Designing a minibinder against a ribonuclease P protein

How can a small protein grip a surface that is both greasy and positively charged? On the ribonuclease P protein component from Verrucomicrobium, the site has strands bearing valines and isoleucines, bordered by loops and helices rich in arginine and lysine. Covering the nonpolar side chains is favorable, but taking water away from their charged neighbors is costly unless they find new partners.

The target sequence: MRFPAARRLRSASEFGRVRTEGTTYPGRYVVLGVLRAGEEAPWRSGLITSRKVGGAVQRNLVRRRLREILRATPLAPGVWLVVIARWKAAGATFDELRTDFQKVAKRAGVLVRENPPAQIQAQAQTRVVREEE

The starting binder, 66 residues with two helices: DDEELDLSEEDQRILRALFVLVASLYRAVQQADGEAADELEEIKERVLDEIEEFLEEKEEEEEEEQ

All structures and binding outcomes here come from predictions of the interface, and none has been tested by experiment. At each step a script made one or more mutations in the template, meaning the best design up to that point.

Step 1. L5->I + E52->N + E56->D was predicted to strengthen binding and became the template. In the binder's second helix, N52 kept the hydrogen bond to the backbone of target W87 but gave up the salt bridge to target R86. D56 took over that bridge in place of its own bond to W87. In the opening loop, I5 only grazed the target. The rearranged charge pairing may have helped, but no single mutation can be credited.

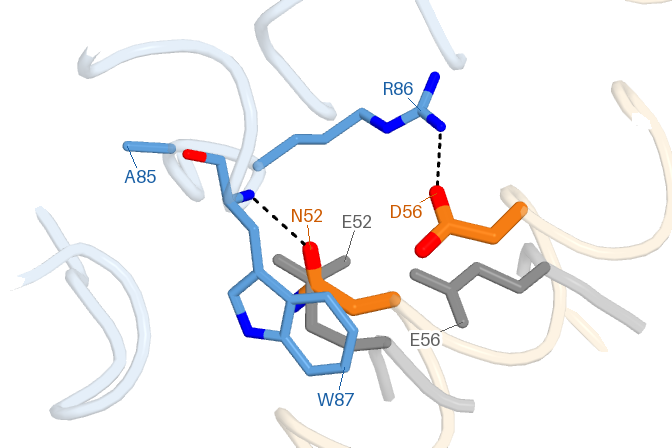
E52->N + E56->D near target A85, R86 and W87, with old side chains in gray, new ones in orange and target residues in blue. Only one of the repeated predictions is pictured each time, with dashes for its possible hydrogen bonds; a bond that most other predictions lack is treated as absent in the text.

Step 2. With L48->I, computed binding went down. The leucine, in the second helix, had rested against target I48, S50 and I84, and isoleucine no longer reached I84. Branching closer to the backbone may have made it a poorer fit in this template, although contacts also shifted elsewhere.

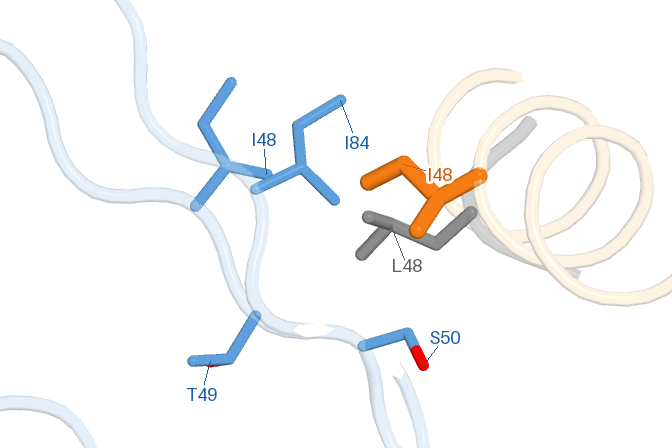
Binder L48->I beside target I48, T49, S50 and I84.

Step 3. D1->H + E4->P + L48->I was disfavored by the calculation. Binder E4 had formed a salt bridge with target R107, which proline cannot make, while D1 had no stable partner. The mutant could not be placed reliably on the target, so there were no new contacts to explain the result.

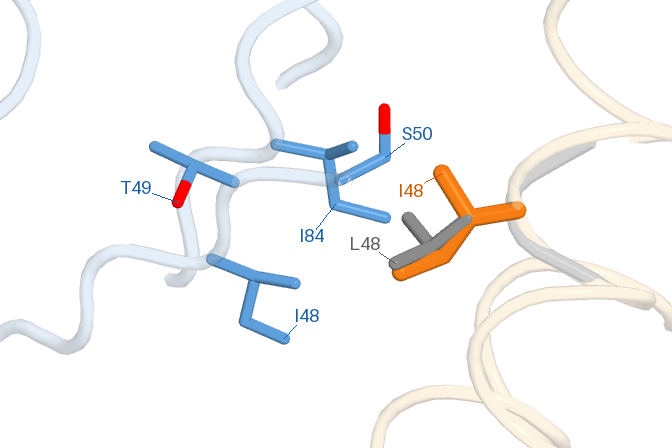
Binder L48->I with target I48, S50 and I84 around it.

Step 4. A23->I was expected to give a stronger binder and was carried forward. The small alanine in the first helix had only brushed target W80. Isoleucine reached target F15, R19 and V82, and nearby binder Y26 and R27 gained contacts with target F15 and A12, respectively. The larger nonpolar side chain probably filled space that alanine had left open between a target helix and strand.

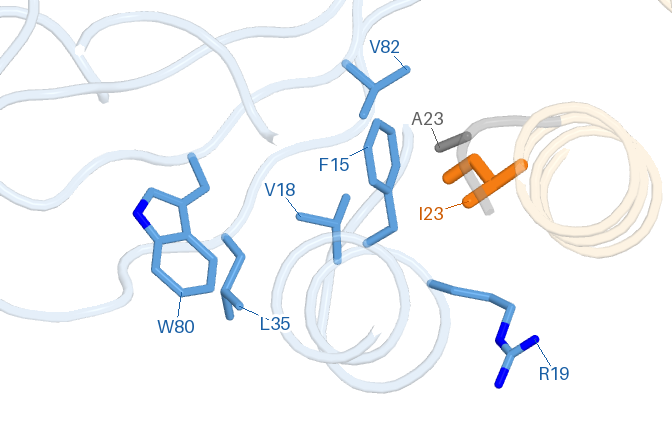
A23->I among target F15, R19, W80 and V82.

Step 5. L7->I + E45->S was predicted to weaken binding. Binder position 7 skimmed target P26 with either side chain. In the second helix, E45 had lain against target S50 and R51 and hydrogen-bonded to the R51 backbone, whereas serine kept only a faint contact with R51. That loss is the likelier cause, though the mutations were not tried separately.

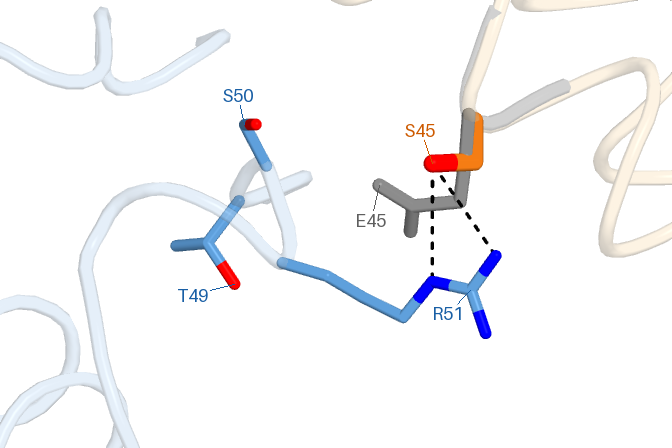
E45->S next to target T49, S50 and R51.

Step 6. With V20->G + R27->V, computed binding went up sharply, and this design became the template. Both positions lie in the first helix. Glycine largely withdrew from target R19, while V27 met target A12 and F15, as arginine had. Binder D56 also gained a salt bridge to target K88. Valine may suit that nonpolar patch better, and it removes a positive charge near a basic protein, but the contacts do not explain so large a gain or show which mutation produced it.

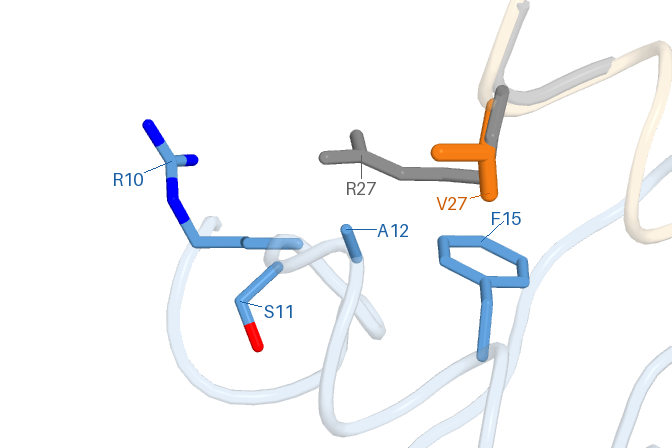
R27->V facing target R10, S11, A12 and F15.

Step 7. E60->A was predicted to be tolerated, with no gain, so the template stayed. Neither side chain at this position, late in the second helix, had a lasting contact with the target, which probably explains why the lost charge mattered little.

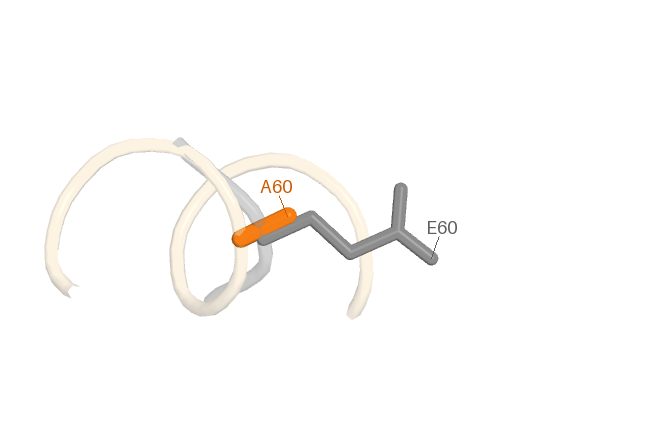
E60->A, with no target residue close enough to be drawn.

Step 8. D38->E + E45->D + E62->Q left computed binding about level and was not kept. Binder E38 and D45 formed salt bridges with target R51, while binder E42 lost its own and position 45 lost its bond to the R51 backbone. Position 62 stayed out of the interface. The arginine seems to have traded one set of acidic partners for a comparable one.

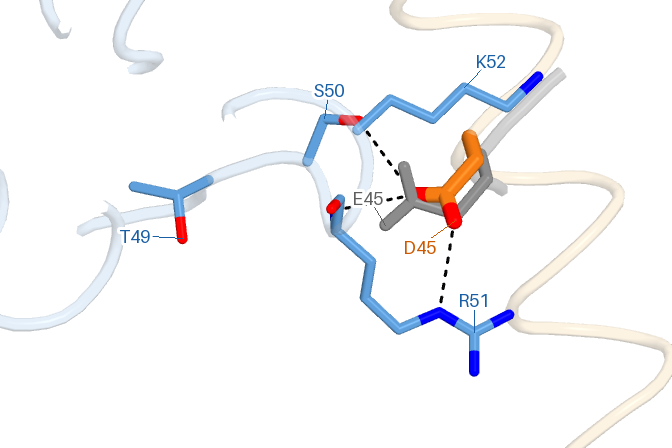
E45->D alongside target S50, R51 and K52.

Step 9. E4->P + L21->E was predicted to be neutral, and the template was unchanged. In this template binder E4 leaned on target R107 without a salt bridge, and proline could do the same. Position 21 in the first helix engaged the target as neither leucine nor glutamate, so little appears to have been at stake.

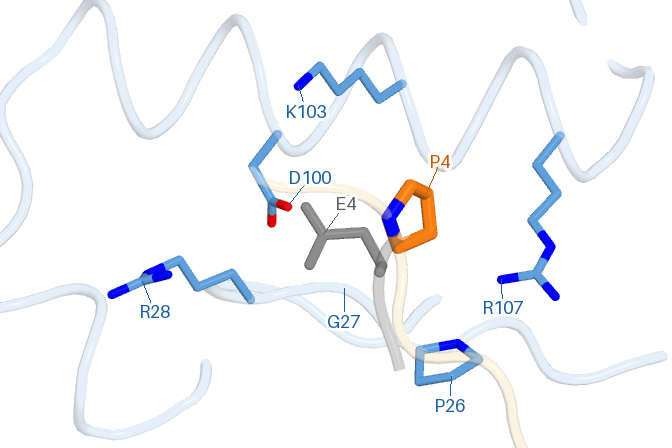
E4->P near target P26, R28, K103 and R107.

Step 10. F19->W + L48->H was predicted to be severely damaging. Binder F19, in the first helix, had covered target T24, V31, L32, G33, V82 and I84. Tryptophan lost L32 and spread toward target V18 and R19, while H48 added a hydrogen bond to the backbone of target A85. The new contacts did not compensate, perhaps because the larger ring fitted poorly or because polar histidine was costly to bury between isoleucines.

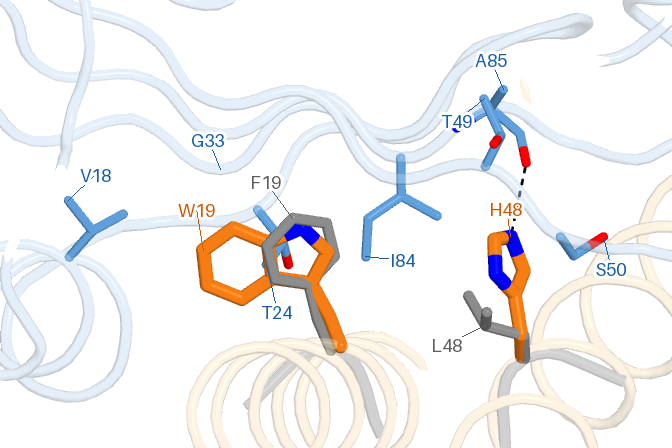
F19->W + L48->H amid target V18, T24, G33, S50, I84 and A85.

Step 11. E45->P was expected to give a much weaker binder. The contacts with target S50 and R51 disappeared, including the backbone hydrogen bond, and binder E42 lost its salt bridge to R51 too. Proline lacks the amide hydrogen that a helix relies on, so it may have distorted this stretch of the second helix as well.

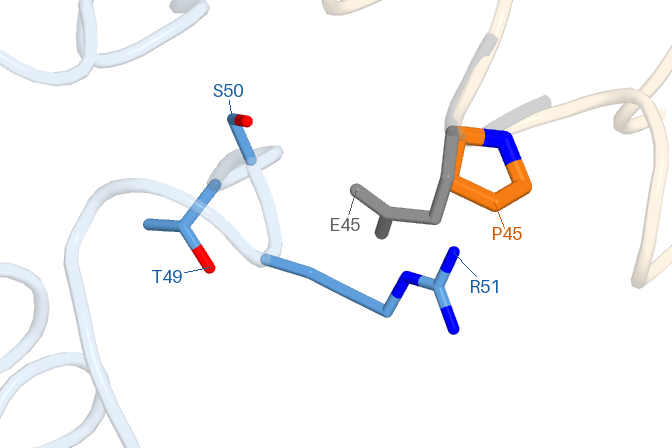
E45->P beside target T49, S50 and R51.

Step 12. The calculation disfavored L15->M. This leucine in the first helix had nestled against target T24, P26 and V31, and methionine retained only T24. Both are nonpolar and similar in size, which suggests that leucine's branched shape matched the patch better than a flexible, unbranched chain.

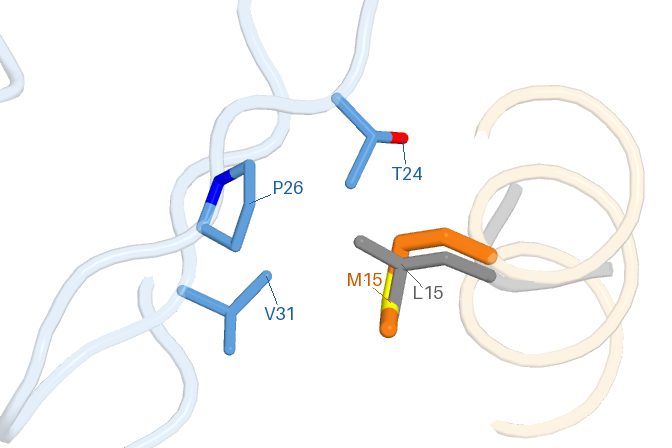
L15->M against target T24, P26 and V31.

Step 13. E4->P + L48->I was predicted to be tolerated but was not adopted. Proline made only slight contact with target R107, and the binder's new isoleucine kept target S50 while losing target I48 and I84. L48->I alone had been disfavored in step 2, so its cost apparently depends on the rest of the binder. The contacts do not show why.

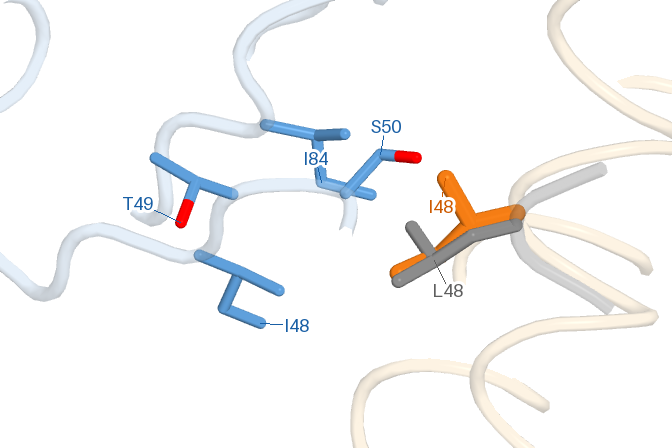
Binder L48->I opposite target I48, T49, S50 and I84.

Step 14. With L15->Y + F19->Y + I23->W, computed binding fell steeply. The original residues had formed a nonpolar ridge along the first helix, meeting target side chains that included P26, V31, V82 and F15. No dependable arrangement of the mutant complex emerged. Enlarging all three may have overcrowded the interface, but there were no contacts to confirm this.

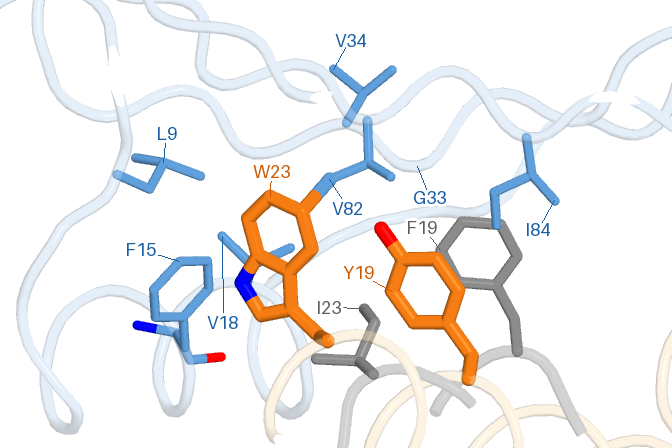
F19->Y + I23->W near target F15, V18, G33, V82 and I84.

Step 15. I5->V + L7->M + L48->V made little difference to predicted binding, so the template stood. Binder V5 let go of target P26, M7 remained at its fringe, and V48 held only target S50. Meanwhile binder D49 and E53 settled against target W87, and binder N52 against target R86, possibly offsetting what the smaller valines gave up.

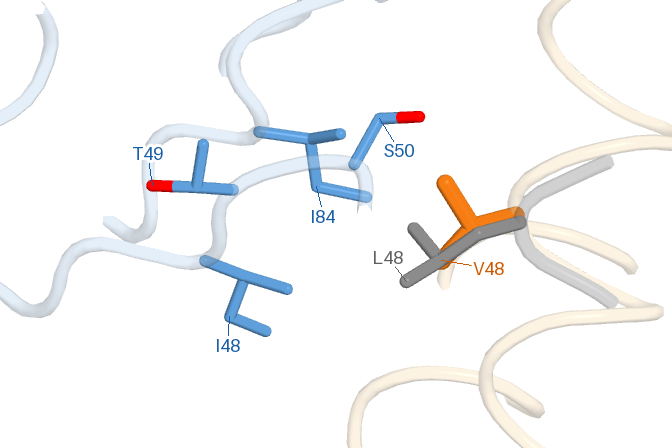
Binder L48->V by target I48, S50 and I84.

Step 16. E4->M + R16->W + F19->Y was predicted to weaken binding greatly. Binder R16 had hydrogen-bonded to the backbone of target T20 and G22, and tryptophan kept only the G22 bond. M4 added contacts with target K103 and V104. Y19 preserved the phenylalanine's contacts and gained bonds to the backbone of target G33 and V82. Burying its hydroxyl may have cost more than those bonds returned, although the loss of R16 could also be responsible.

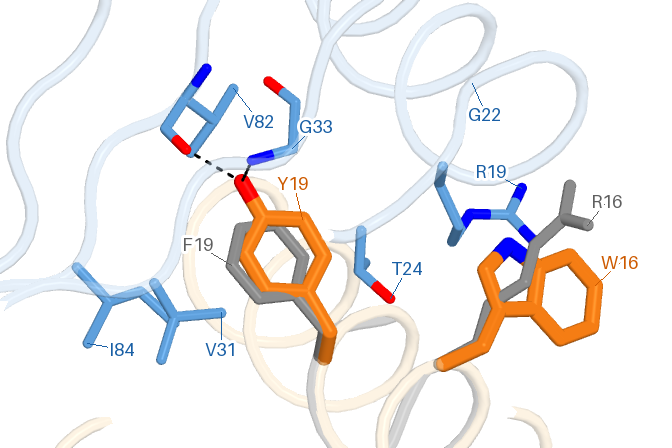
R16->W + F19->Y with target G22, T24, G33, V82 and I84.

Step 17. R16->K + Y26->W was expected to yield a weaker binder. Lysine kept the positive charge and the bond to target G22, but lost the bond to target T20. W26 met target F15 and I48 just as tyrosine had. Arginine's forked tip may be better at spanning neighboring backbone carbonyls, though a cost from the larger ring cannot be excluded.

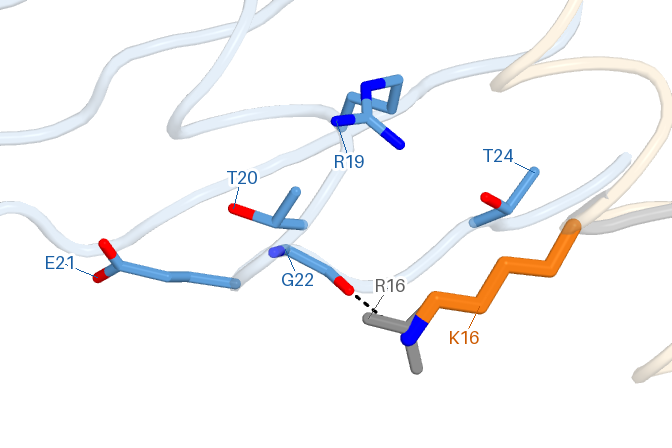
R16->K near target R19, T20, E21, G22 and T24.

Step 18. E4->L + E42->K + E45->I was neither favored nor disfavored by the calculation, and was set aside. Target R51 lost its salt bridge with binder position 42 and its hydrogen bond with position 45, though I45 still lay against it. In the opening loop, L4 reached target K103, V104 and R107, and binder D2 formed a salt bridge with K103. Gains in one region may have balanced losses in the other.

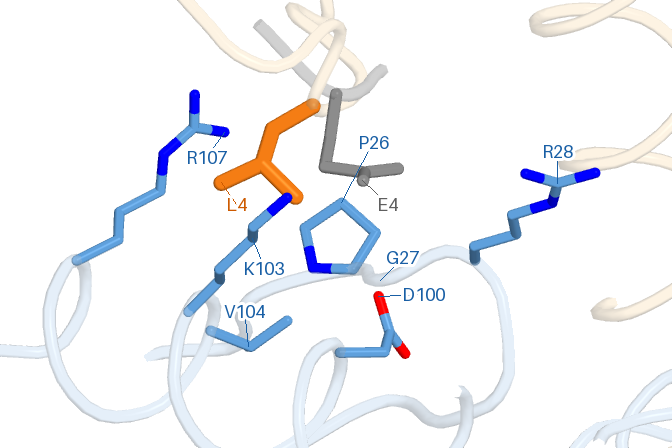
E4->L close to target R28, K103, V104 and R107.

Step 19. After E45->Q, computed binding held steady, and the template was retained. Glutamine stayed against target R51 and kept the hydrogen bond to its backbone, while losing target S50. A negative charge therefore seems unnecessary at this position.

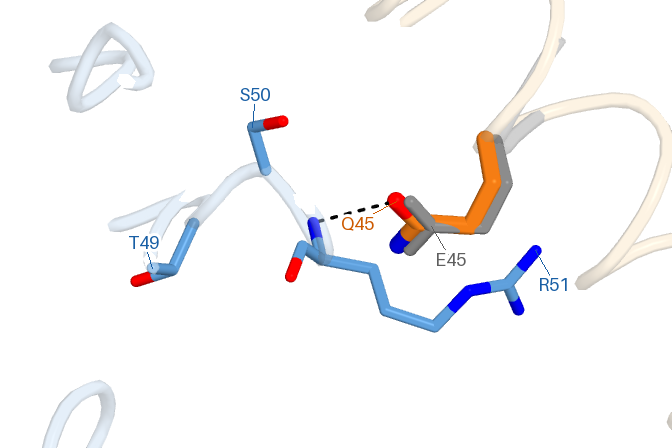
E45->Q next to target T49, S50 and R51.

The best design overall came from step 6. It carried L5->I + V20->G + A23->I + R27->V + E52->N + E56->D, had a confidently modelled interface, and was expected to be a much stronger binder than the starting design.

Its sequence: DDEEIDLSEEDQRILRALFGLVISLYVAVQQADGEAADELEEIKERVLDEINEFLDEKEEEEEEEQ

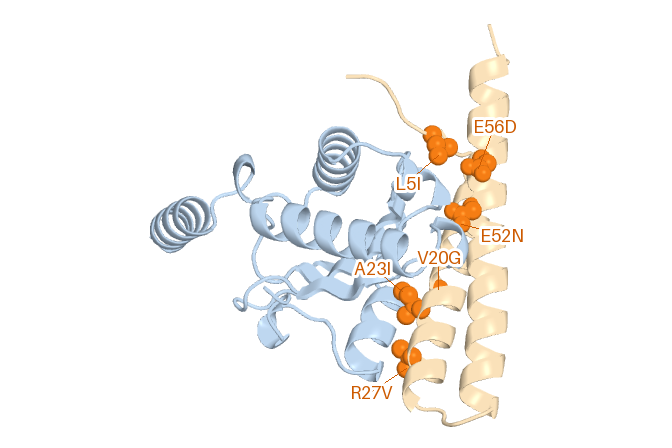
The whole final complex, with the target in pale blue, the binder in pale orange and side chains that differ from the start as orange spheres.

For this target, the predictions favor a first helix with a closely fitted nonpolar face: binder L15 and F19 over the target's strands, V22 and Y26 against target I48, and I23 and V27 beside target F15. Isoleucine at position 23 was the only gain traced to a single mutation, since V27 arrived together with G20. Next to this face, arginine at binder position 16 appears well suited to bonding with the backbone of target T20 and G22.

On the second helix, the predictions favor N52 at the backbone of target W87, with acidic D56 and E59 facing target R86 and K88. Binder position 45 seems to need a side chain that stays against target R51, charged or not. Leucine is the safest choice at position 48, though isoleucine and valine were tolerated in some combinations. Positions 21, 60 and 62 appear to have room for change.

The calculations argue against proline at binder position 45 and methionine at 15. They also disfavored every combination that replaced R16 or enlarged F19, even when new hydrogen bonds appeared.